User: A leucine sits in a loop of my target, between a lysine and an isoleucine, and several nanobody side chains gather around it. The target is the propeptide of Tk-subtilisin from Thermococcus kodakarensis.

Target sequence: GEQNTIRVIVSVDKAKFNPHEVLGIGGHIVYQFKLIPAVVVDVPANAVGKLKKMPGVEKVEFDHQAVLP

Starting nanobody sequence: QVQLVESGGGLVQAGGSLRLSCAASGSTSSILVMGWYRQAPGKERELVAAILTGSGSTYYADSVKGRFTISRDNAKNTVYLQMNSLKPEDTAVYYCAADVFLETGLYWGQGTQVTVSS

How do the two fit together?

Expert: That leucine is the target's Leu35, numbering each chain sequentially rather than by an antibody scheme. The nanobody's CDR3 lies along the target's Tyr31, Lys34 and Leu35, CDR1 meets Phe33 and Gln65, and CDR2 reaches Ile36 and the strands carrying Ser11, Lys59 and Glu61. All structures and binding outcomes here come from computation, with nothing measured experimentally. Each variant is compared with the baseline, the best design so far.

User: What does Thr104→Tyr do in CDR3?

Expert: Predicted binding is essentially unchanged, so the starting design remains the baseline. The threonine only grazes the target's Lys34, and the tyrosine finds no lasting partner. A larger side chain seems to offer little at this edge of the interface.

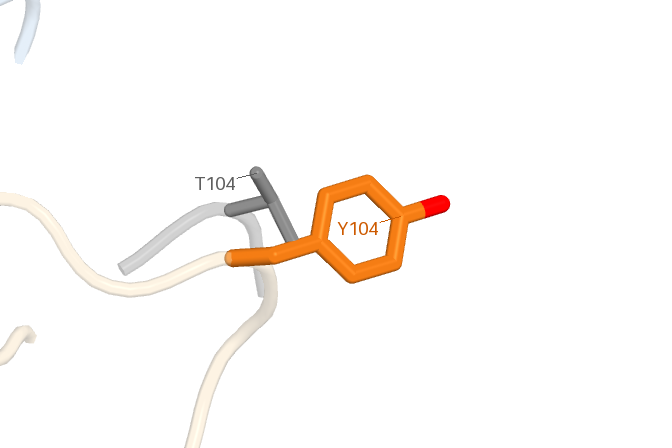
Thr104→Tyr, with the old side chain gray and the new one orange; target residues, blue in these close-ups, are too distant to appear here. Only one of the repeated predictions is pictured each time, with dashes for its possible hydrogen bonds; some don't hold up in repeat predictions, and the text doesn't count them.

User: What about Leu32→Tyr, Ser57→Thr and Ala97→Trp together?

Expert: They are predicted to boost binding, and this variant becomes the baseline. In CDR1, Tyr32 keeps the leucine's contacts with the target's Phe33 and Gln65, reaches Val40, and hydrogen-bonds to Asp63. In CDR2, Thr57 preserves the serine's hydrogen bonds to the target's Lys59 and Glu61. In CDR3, Trp97 extends beyond the target's Leu35 to Ile36, while the binder's Trp108 also settles against Leu35. Some neighboring packing is lost, but the aromatics plausibly bury more surface overall. This variant alone cannot divide the credit.

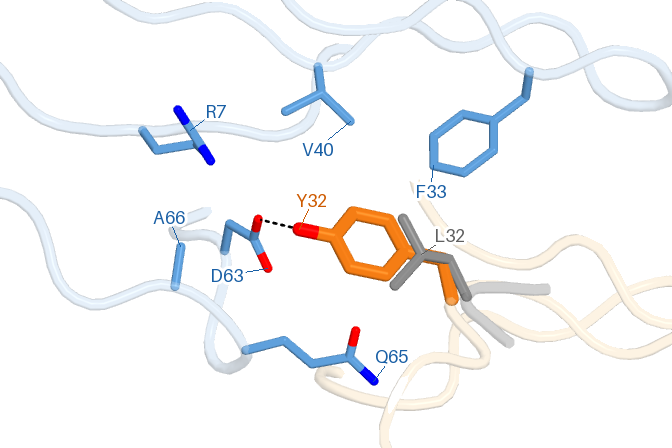
Leu32→Tyr, shown with the target's Phe33, Val40, Asp63 and Gln65.

User: And if that position then takes Tyr32→Thr?

Expert: The variant is predicted to bind worse, so Tyr32 stays. Threonine only brushes the target's Phe33 and Gln65, and no longer reaches Val40 or Asp63. It still has a hydroxyl, but apparently lacks the length to deliver it and the ring to cover the hydrophobic surface.

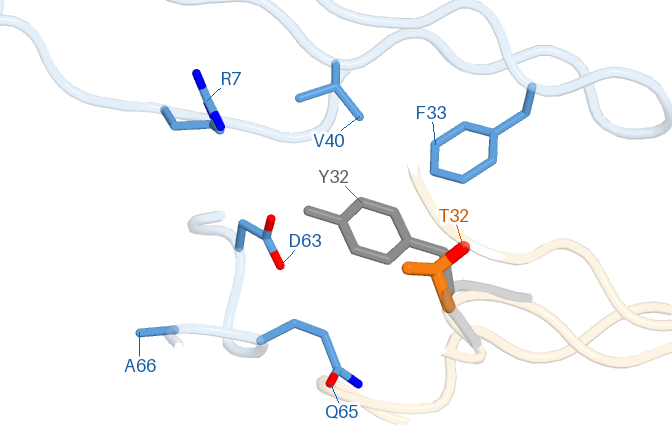
Tyr32→Thr, with the target's Phe33, Val40, Asp63 and Gln65 nearby.

User: Next door in CDR1, how does Val33→Phe fare?

Expert: It brings a large predicted loss and is dropped. The valine rests against the target's Phe33 and Ile36. With phenylalanine there is no reliable model of the complex, so new contacts cannot be described. A reasonable inference is that the ring has no room.

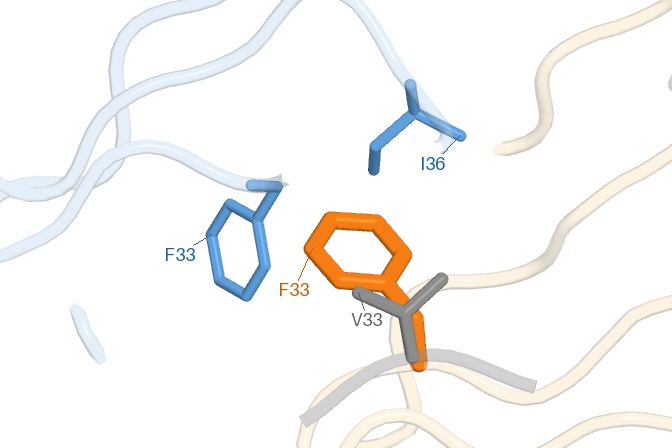
Val33→Phe in the binder, beside the target's Phe33 and Ile36.

User: What happens with Glu103→Leu in CDR3?

Expert: It is predicted to be harmless but no help, and the baseline keeps its glutamate. That residue has only glancing contact with the target's Tyr31 and Lys34, and leucine just skims Tyr31. The binder's Asp99 loses a hydrogen bond to the Lys34 backbone without evident cost. The charge at position 103 seems to matter little.

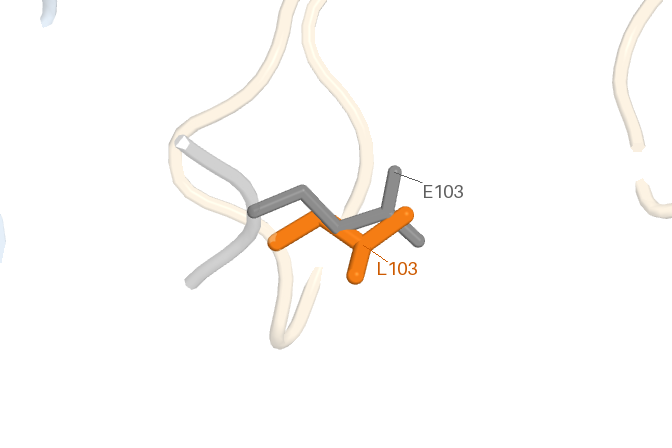
Edit Glu103→Leu, with no target residue near enough to draw.

User: Suppose Thr57→Ile, Phe101→Val and Thr104→Ser come together.

Expert: The combination is predicted to diminish binding and is set aside. Ile57 touches the target's Glu61 but has no hydroxyl to bond with it or Lys59, and the binder's Ser55 also loses its bond to Glu61. In CDR3, Val101 keeps the target's Tyr31 and meets Leu68 but gives up Val30, while Ser104 remains peripheral. Either the lost polar bonds or the missing ring could be responsible.

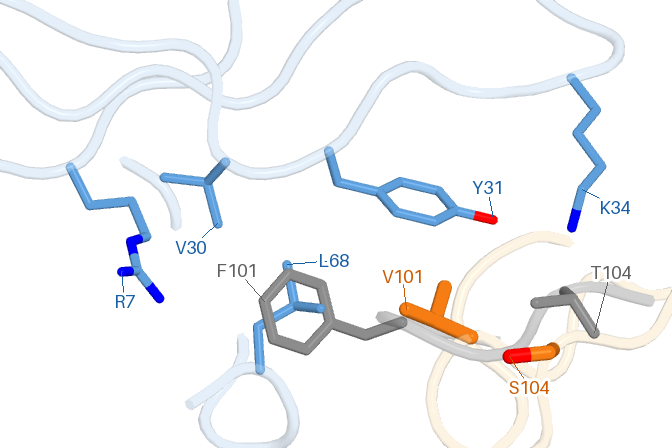
Phe101→Val and Thr104→Ser, shown with the target's Val30, Tyr31, Lys34 and Leu68.

User: How about Tyr59→Asp in CDR2?

Expert: That is a predicted loss, and the baseline stands. Tyrosine hydrogen-bonds to the target's Ser11 and lies against Ile36 and Pro37, whereas aspartate holds no stable contact. A short, charged side chain is probably a poor match for this largely nonpolar patch, even though the binder's Asp99 gains a salt bridge to the target's Lys34 elsewhere.

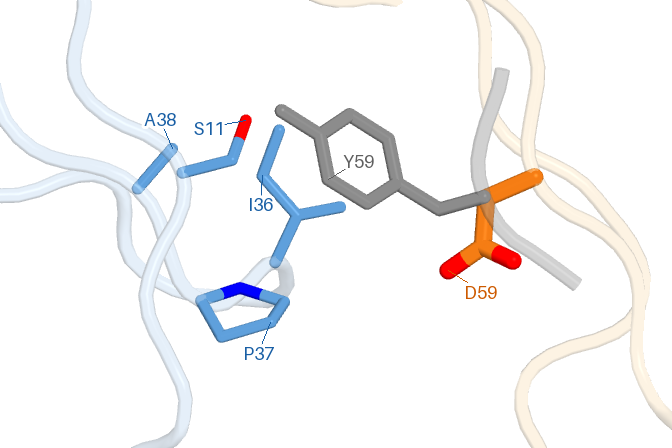
Tyr59→Asp, facing the target's Ser11, Ile36 and Pro37.

User: Back in CDR1, what does Val33→Ala do?

Expert: This variant is predicted to bind better and becomes the baseline. Alanine keeps the contact with the target's Phe33 and gives up Ile36. Meanwhile, the binder's Leu52 comes against Phe33, and its Asp99 forms a salt bridge with the target's Lys34. Together with the phenylalanine result, this suggests a tight spot where a small residue lets its neighbors settle.

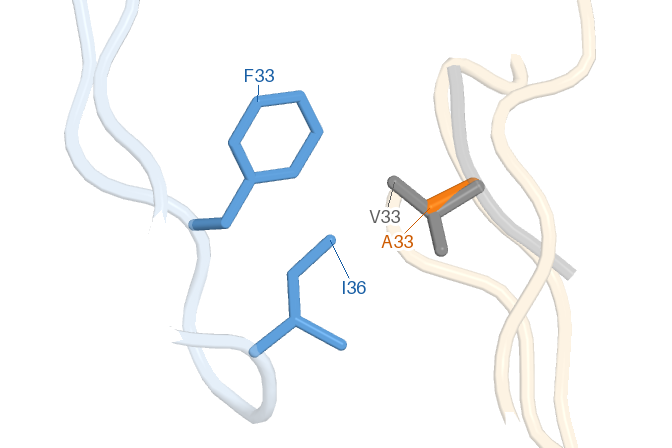
Val33→Ala, next to the target's Phe33 and Ile36.

User: And Gly105→Thr in CDR3?

Expert: The edit is predicted to be helpful, so Thr105 joins the baseline. Its own contacts do not explain why, since both residues scarcely reach the target's Lys34. Over in CDR2, the backbone of Gly54 gains a hydrogen bond to the target's Gln65. Replacing a flexible glycine may steady CDR3, but that is conjecture.

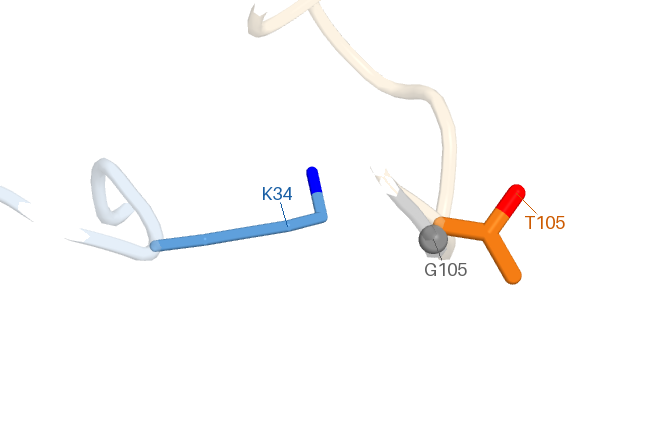
Gly105→Thr, with the target's Lys34.

User: What comes of Ser55→Tyr in CDR2?

Expert: Predicted binding drops sharply, and Ser55 is kept. The serine hydrogen-bonds to the target's Glu61, while tyrosine merely lies against Glu61 and His64. The binder also loses backbone bonds from Ile31 and Gly54 to the target's Gln65, along with the packing of Leu52 on the target's Ile9. The ring may push this whole side of the nanobody out of place.

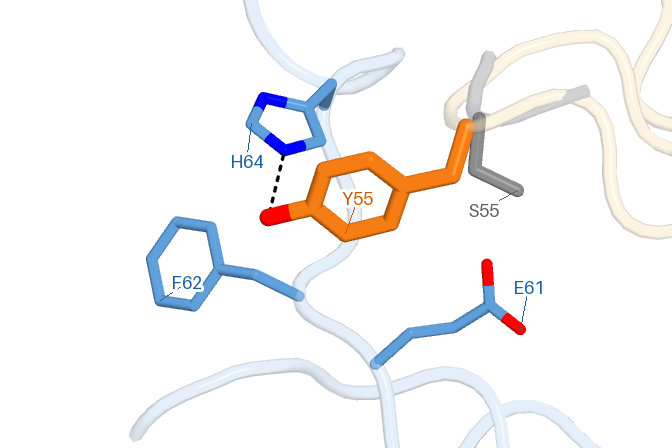
Ser55→Tyr, alongside the target's Glu61, Phe62 and His64.

User: What does the reversion Trp97→Ala show?

Expert: It is predicted to be harmful, so the tryptophan stays. Trp97 covers the target's Leu35 and Ile36, but alanine hardly reaches Leu35. The binder's Trp108 loses Leu35 too, and its Asp99 loses the salt bridge to Lys34. Other binder leucines move in without making up the difference. This single edit supports a contribution from Trp97 itself, probably through burial of the target's hydrophobic loop.

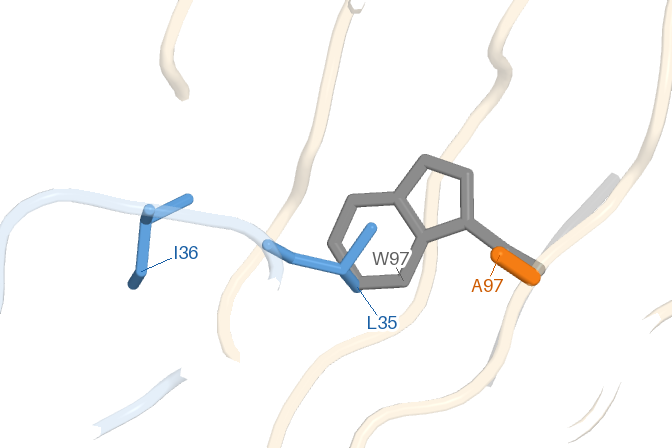
Trp97→Ala, opposite the target's Leu35 and Ile36.

User: How does Phe101→Tyr turn out?

Expert: It is predicted to bind much worse and is not adopted. Phenylalanine nestles against the target's Val30, Tyr31 and Val40. Tyrosine adds a hydrogen bond to Arg7 but loses Val40. The binder's Leu102 also leaves Tyr31, and the backbones of its Ser29 and Ile31 release Gln65. Accommodating the hydroxyl seems to shift the fit, costing more than the new bond provides.

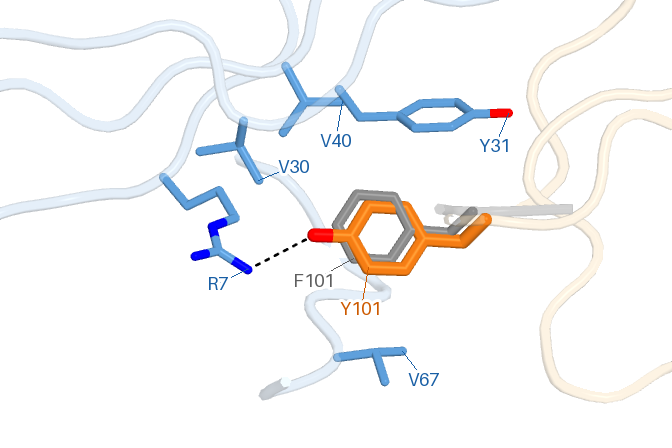
Phe101→Tyr, among the target's Arg7, Val30, Tyr31 and Val40.

User: What about combining Gly54→Leu, Val100→Ile and Leu106→Ile?

Expert: The result is a large predicted loss, leaving the baseline as it is. Leu54 touches the target's His64, Gln65 and Leu68, but the glycine's backbone bond to Gln65 disappears, as do those made by the binder's Ser29 and Thr53. Ile100 loses the valine's backbone bond to the target's Tyr31, while Ile106 retains Lys34 and Leu35. Disrupted hydrogen bonding is a likely cause, though no single edit can be blamed.

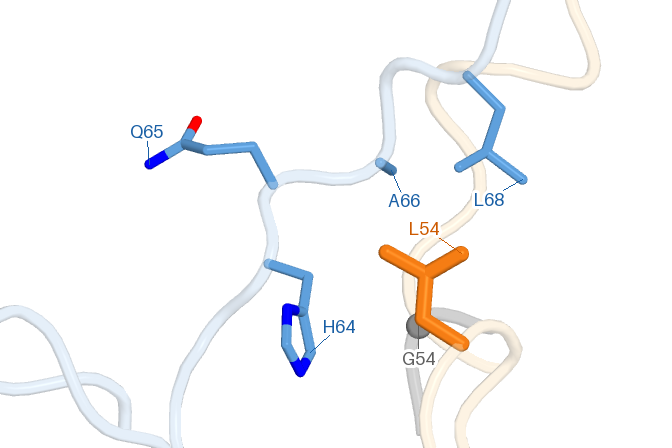
Gly54→Leu, near the target's His64, Gln65 and Leu68.

User: And Ala33→Phe with Thr53→Asn and Ser55→Tyr?

Expert: Together they are predicted to diminish binding greatly, and none is kept. The original residues contact the target's Phe33, Gln65 and Glu61, respectively, but the variant yields no trustworthy arrangement to compare. Phenylalanine at 33 and tyrosine at 55 each carry a heavy predicted cost alone, so this says little about Asn53.

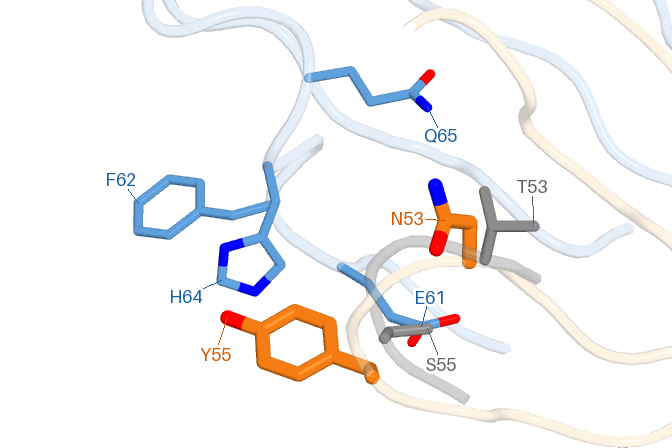
Ser55→Tyr and Thr53→Asn, with the target's Glu61, His64 and Gln65.

User: What is the effect of Thr57→Asp?

Expert: It is predicted to be very harmful, so Thr57 remains. The threonine hydroxyl can donate and accept hydrogen bonds, serving both Lys59 and Glu61 on the target. Aspartate forms a salt bridge with Lys59 but puts negative charge beside Glu61. Repulsion probably outweighs the attraction, and binder backbone bonds to the target's Gln65 and Tyr31 are lost as well.

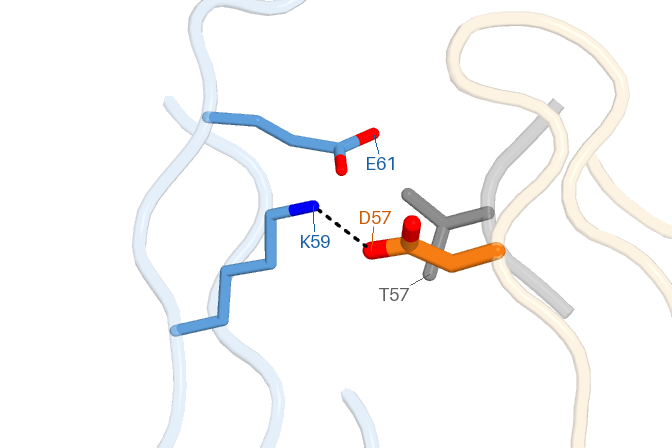
Thr57→Asp, shown with the target's Lys59 and Glu61.

User: How do Leu52→Tyr, Phe101→Tyr and Glu103→Leu fare as a group?

Expert: Binding is predicted to be far worse, and the baseline holds. There, Leu52 in CDR2 rests on the target's Ile9 and Phe33, Phe101 fills its hydrophobic patch, and the Glu103 backbone bonds to Tyr31 and Lys34. The variant cannot be placed with confidence. Tyr101 alone could account for the loss, leaving the effect of Tyr52 uncertain.

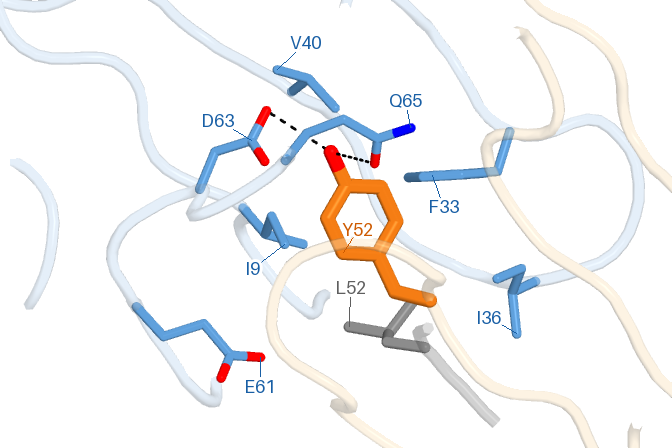
Leu52→Tyr, with target residues including Ile9, Phe33 and Ile36.

User: What does Leu106→Tyr do in CDR3?

Expert: It gives a steep predicted loss, so the leucine is retained. Both side chains contact the target's Lys34 and Leu35, and the differences lie elsewhere. The binder's Asp99 loses its salt bridge to Lys34, and the backbones of Glu103 and Gly54 lose bonds to the target's Tyr31 and Gln65. The larger ring may displace CDR3.

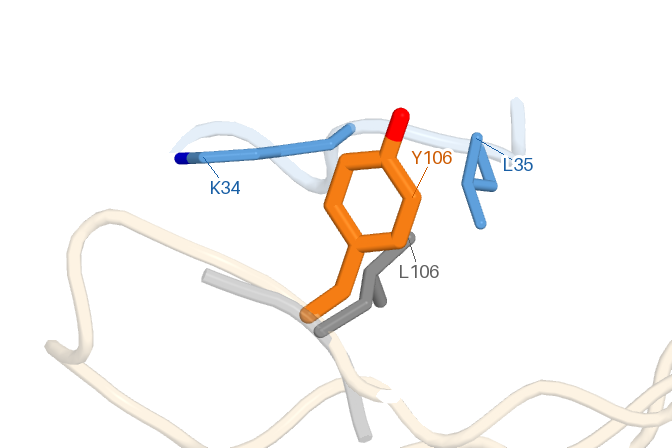
Leu106→Tyr, against the target's Lys34 and Leu35.

User: And Ala33→Asp, Gly54→Asn and Val100→Leu together?

Expert: This variant is predicted to bind much worse and is not carried forward. Asp33 still touches the target's Phe33, placing a charge against a nonpolar ring. Asn54 trades the bond to Gln65 for contact with Ile9 and bonds to the backbone of Phe62 and His64. Leu100 loses the backbone bond to Tyr31, and the CDR1 backbone releases Gln65. Any of these edits could contribute.

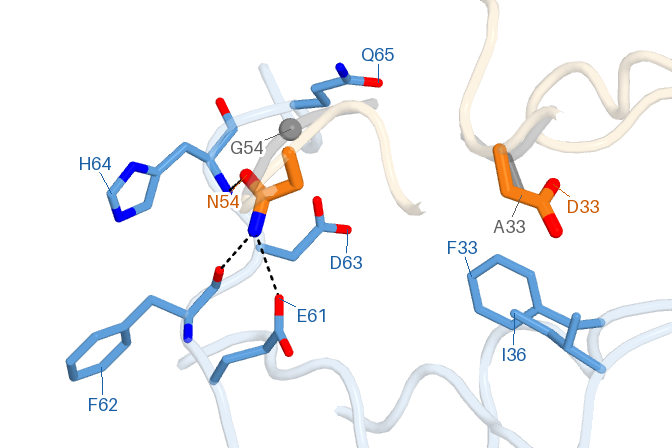
Gly54→Asn and Ala33→Asp, with target residues including Phe33, Phe62, His64 and Gln65.

User: Which design comes out best overall?

Expert: The one carrying Leu32→Tyr, Val33→Ala, Ser57→Thr, Ala97→Trp and Gly105→Thr. It is predicted to bind far better than the start, with a confidently modelled interface.

Its sequence is: QVQLVESGGGLVQAGGSLRLSCAASGSTSSIYAMGWYRQAPGKERELVAAILTGSGTTYYADSVKGRFTISRDNAKNTVYLQMNSLKPEDTAVYYCWADVFLETTLYWGQGTQVTVSS

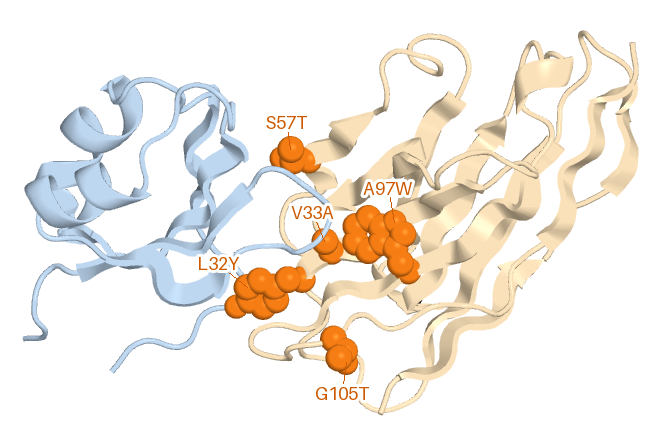
The final complex, with the target pale blue, the binder pale orange and side chains that differ from the start as orange spheres.

User: So what does this target want from a binder?

Expert: The predictions favor well-fitted hydrophobic cover bordered by hydrogen bonds. On the binder, that means tryptophan at 97 and leucine at 106 around the target's Leu35, and phenylalanine at 101 against Val30, Tyr31 and Val40. Tyrosines suit positions 32 and 59, where the rings pack and the hydroxyls reach the target's Asp63 and Ser11.

They also favor alanine at binder position 33, small neutral hydroxyl side chains at 55 and 57 facing the target's Glu61, and threonine over glycine at 105. The best design keeps Asp99 paired with the target's Lys34, along with backbone bonds to Tyr31 and Gln65. Binder positions 103 and 104 appear tolerant.

The edits to avoid, by these predictions, are aromatic bulk at 33, 55 or 106, an added hydroxyl at 101, aspartate at 57 or 59, and shrinking the aromatics at 32 or 97.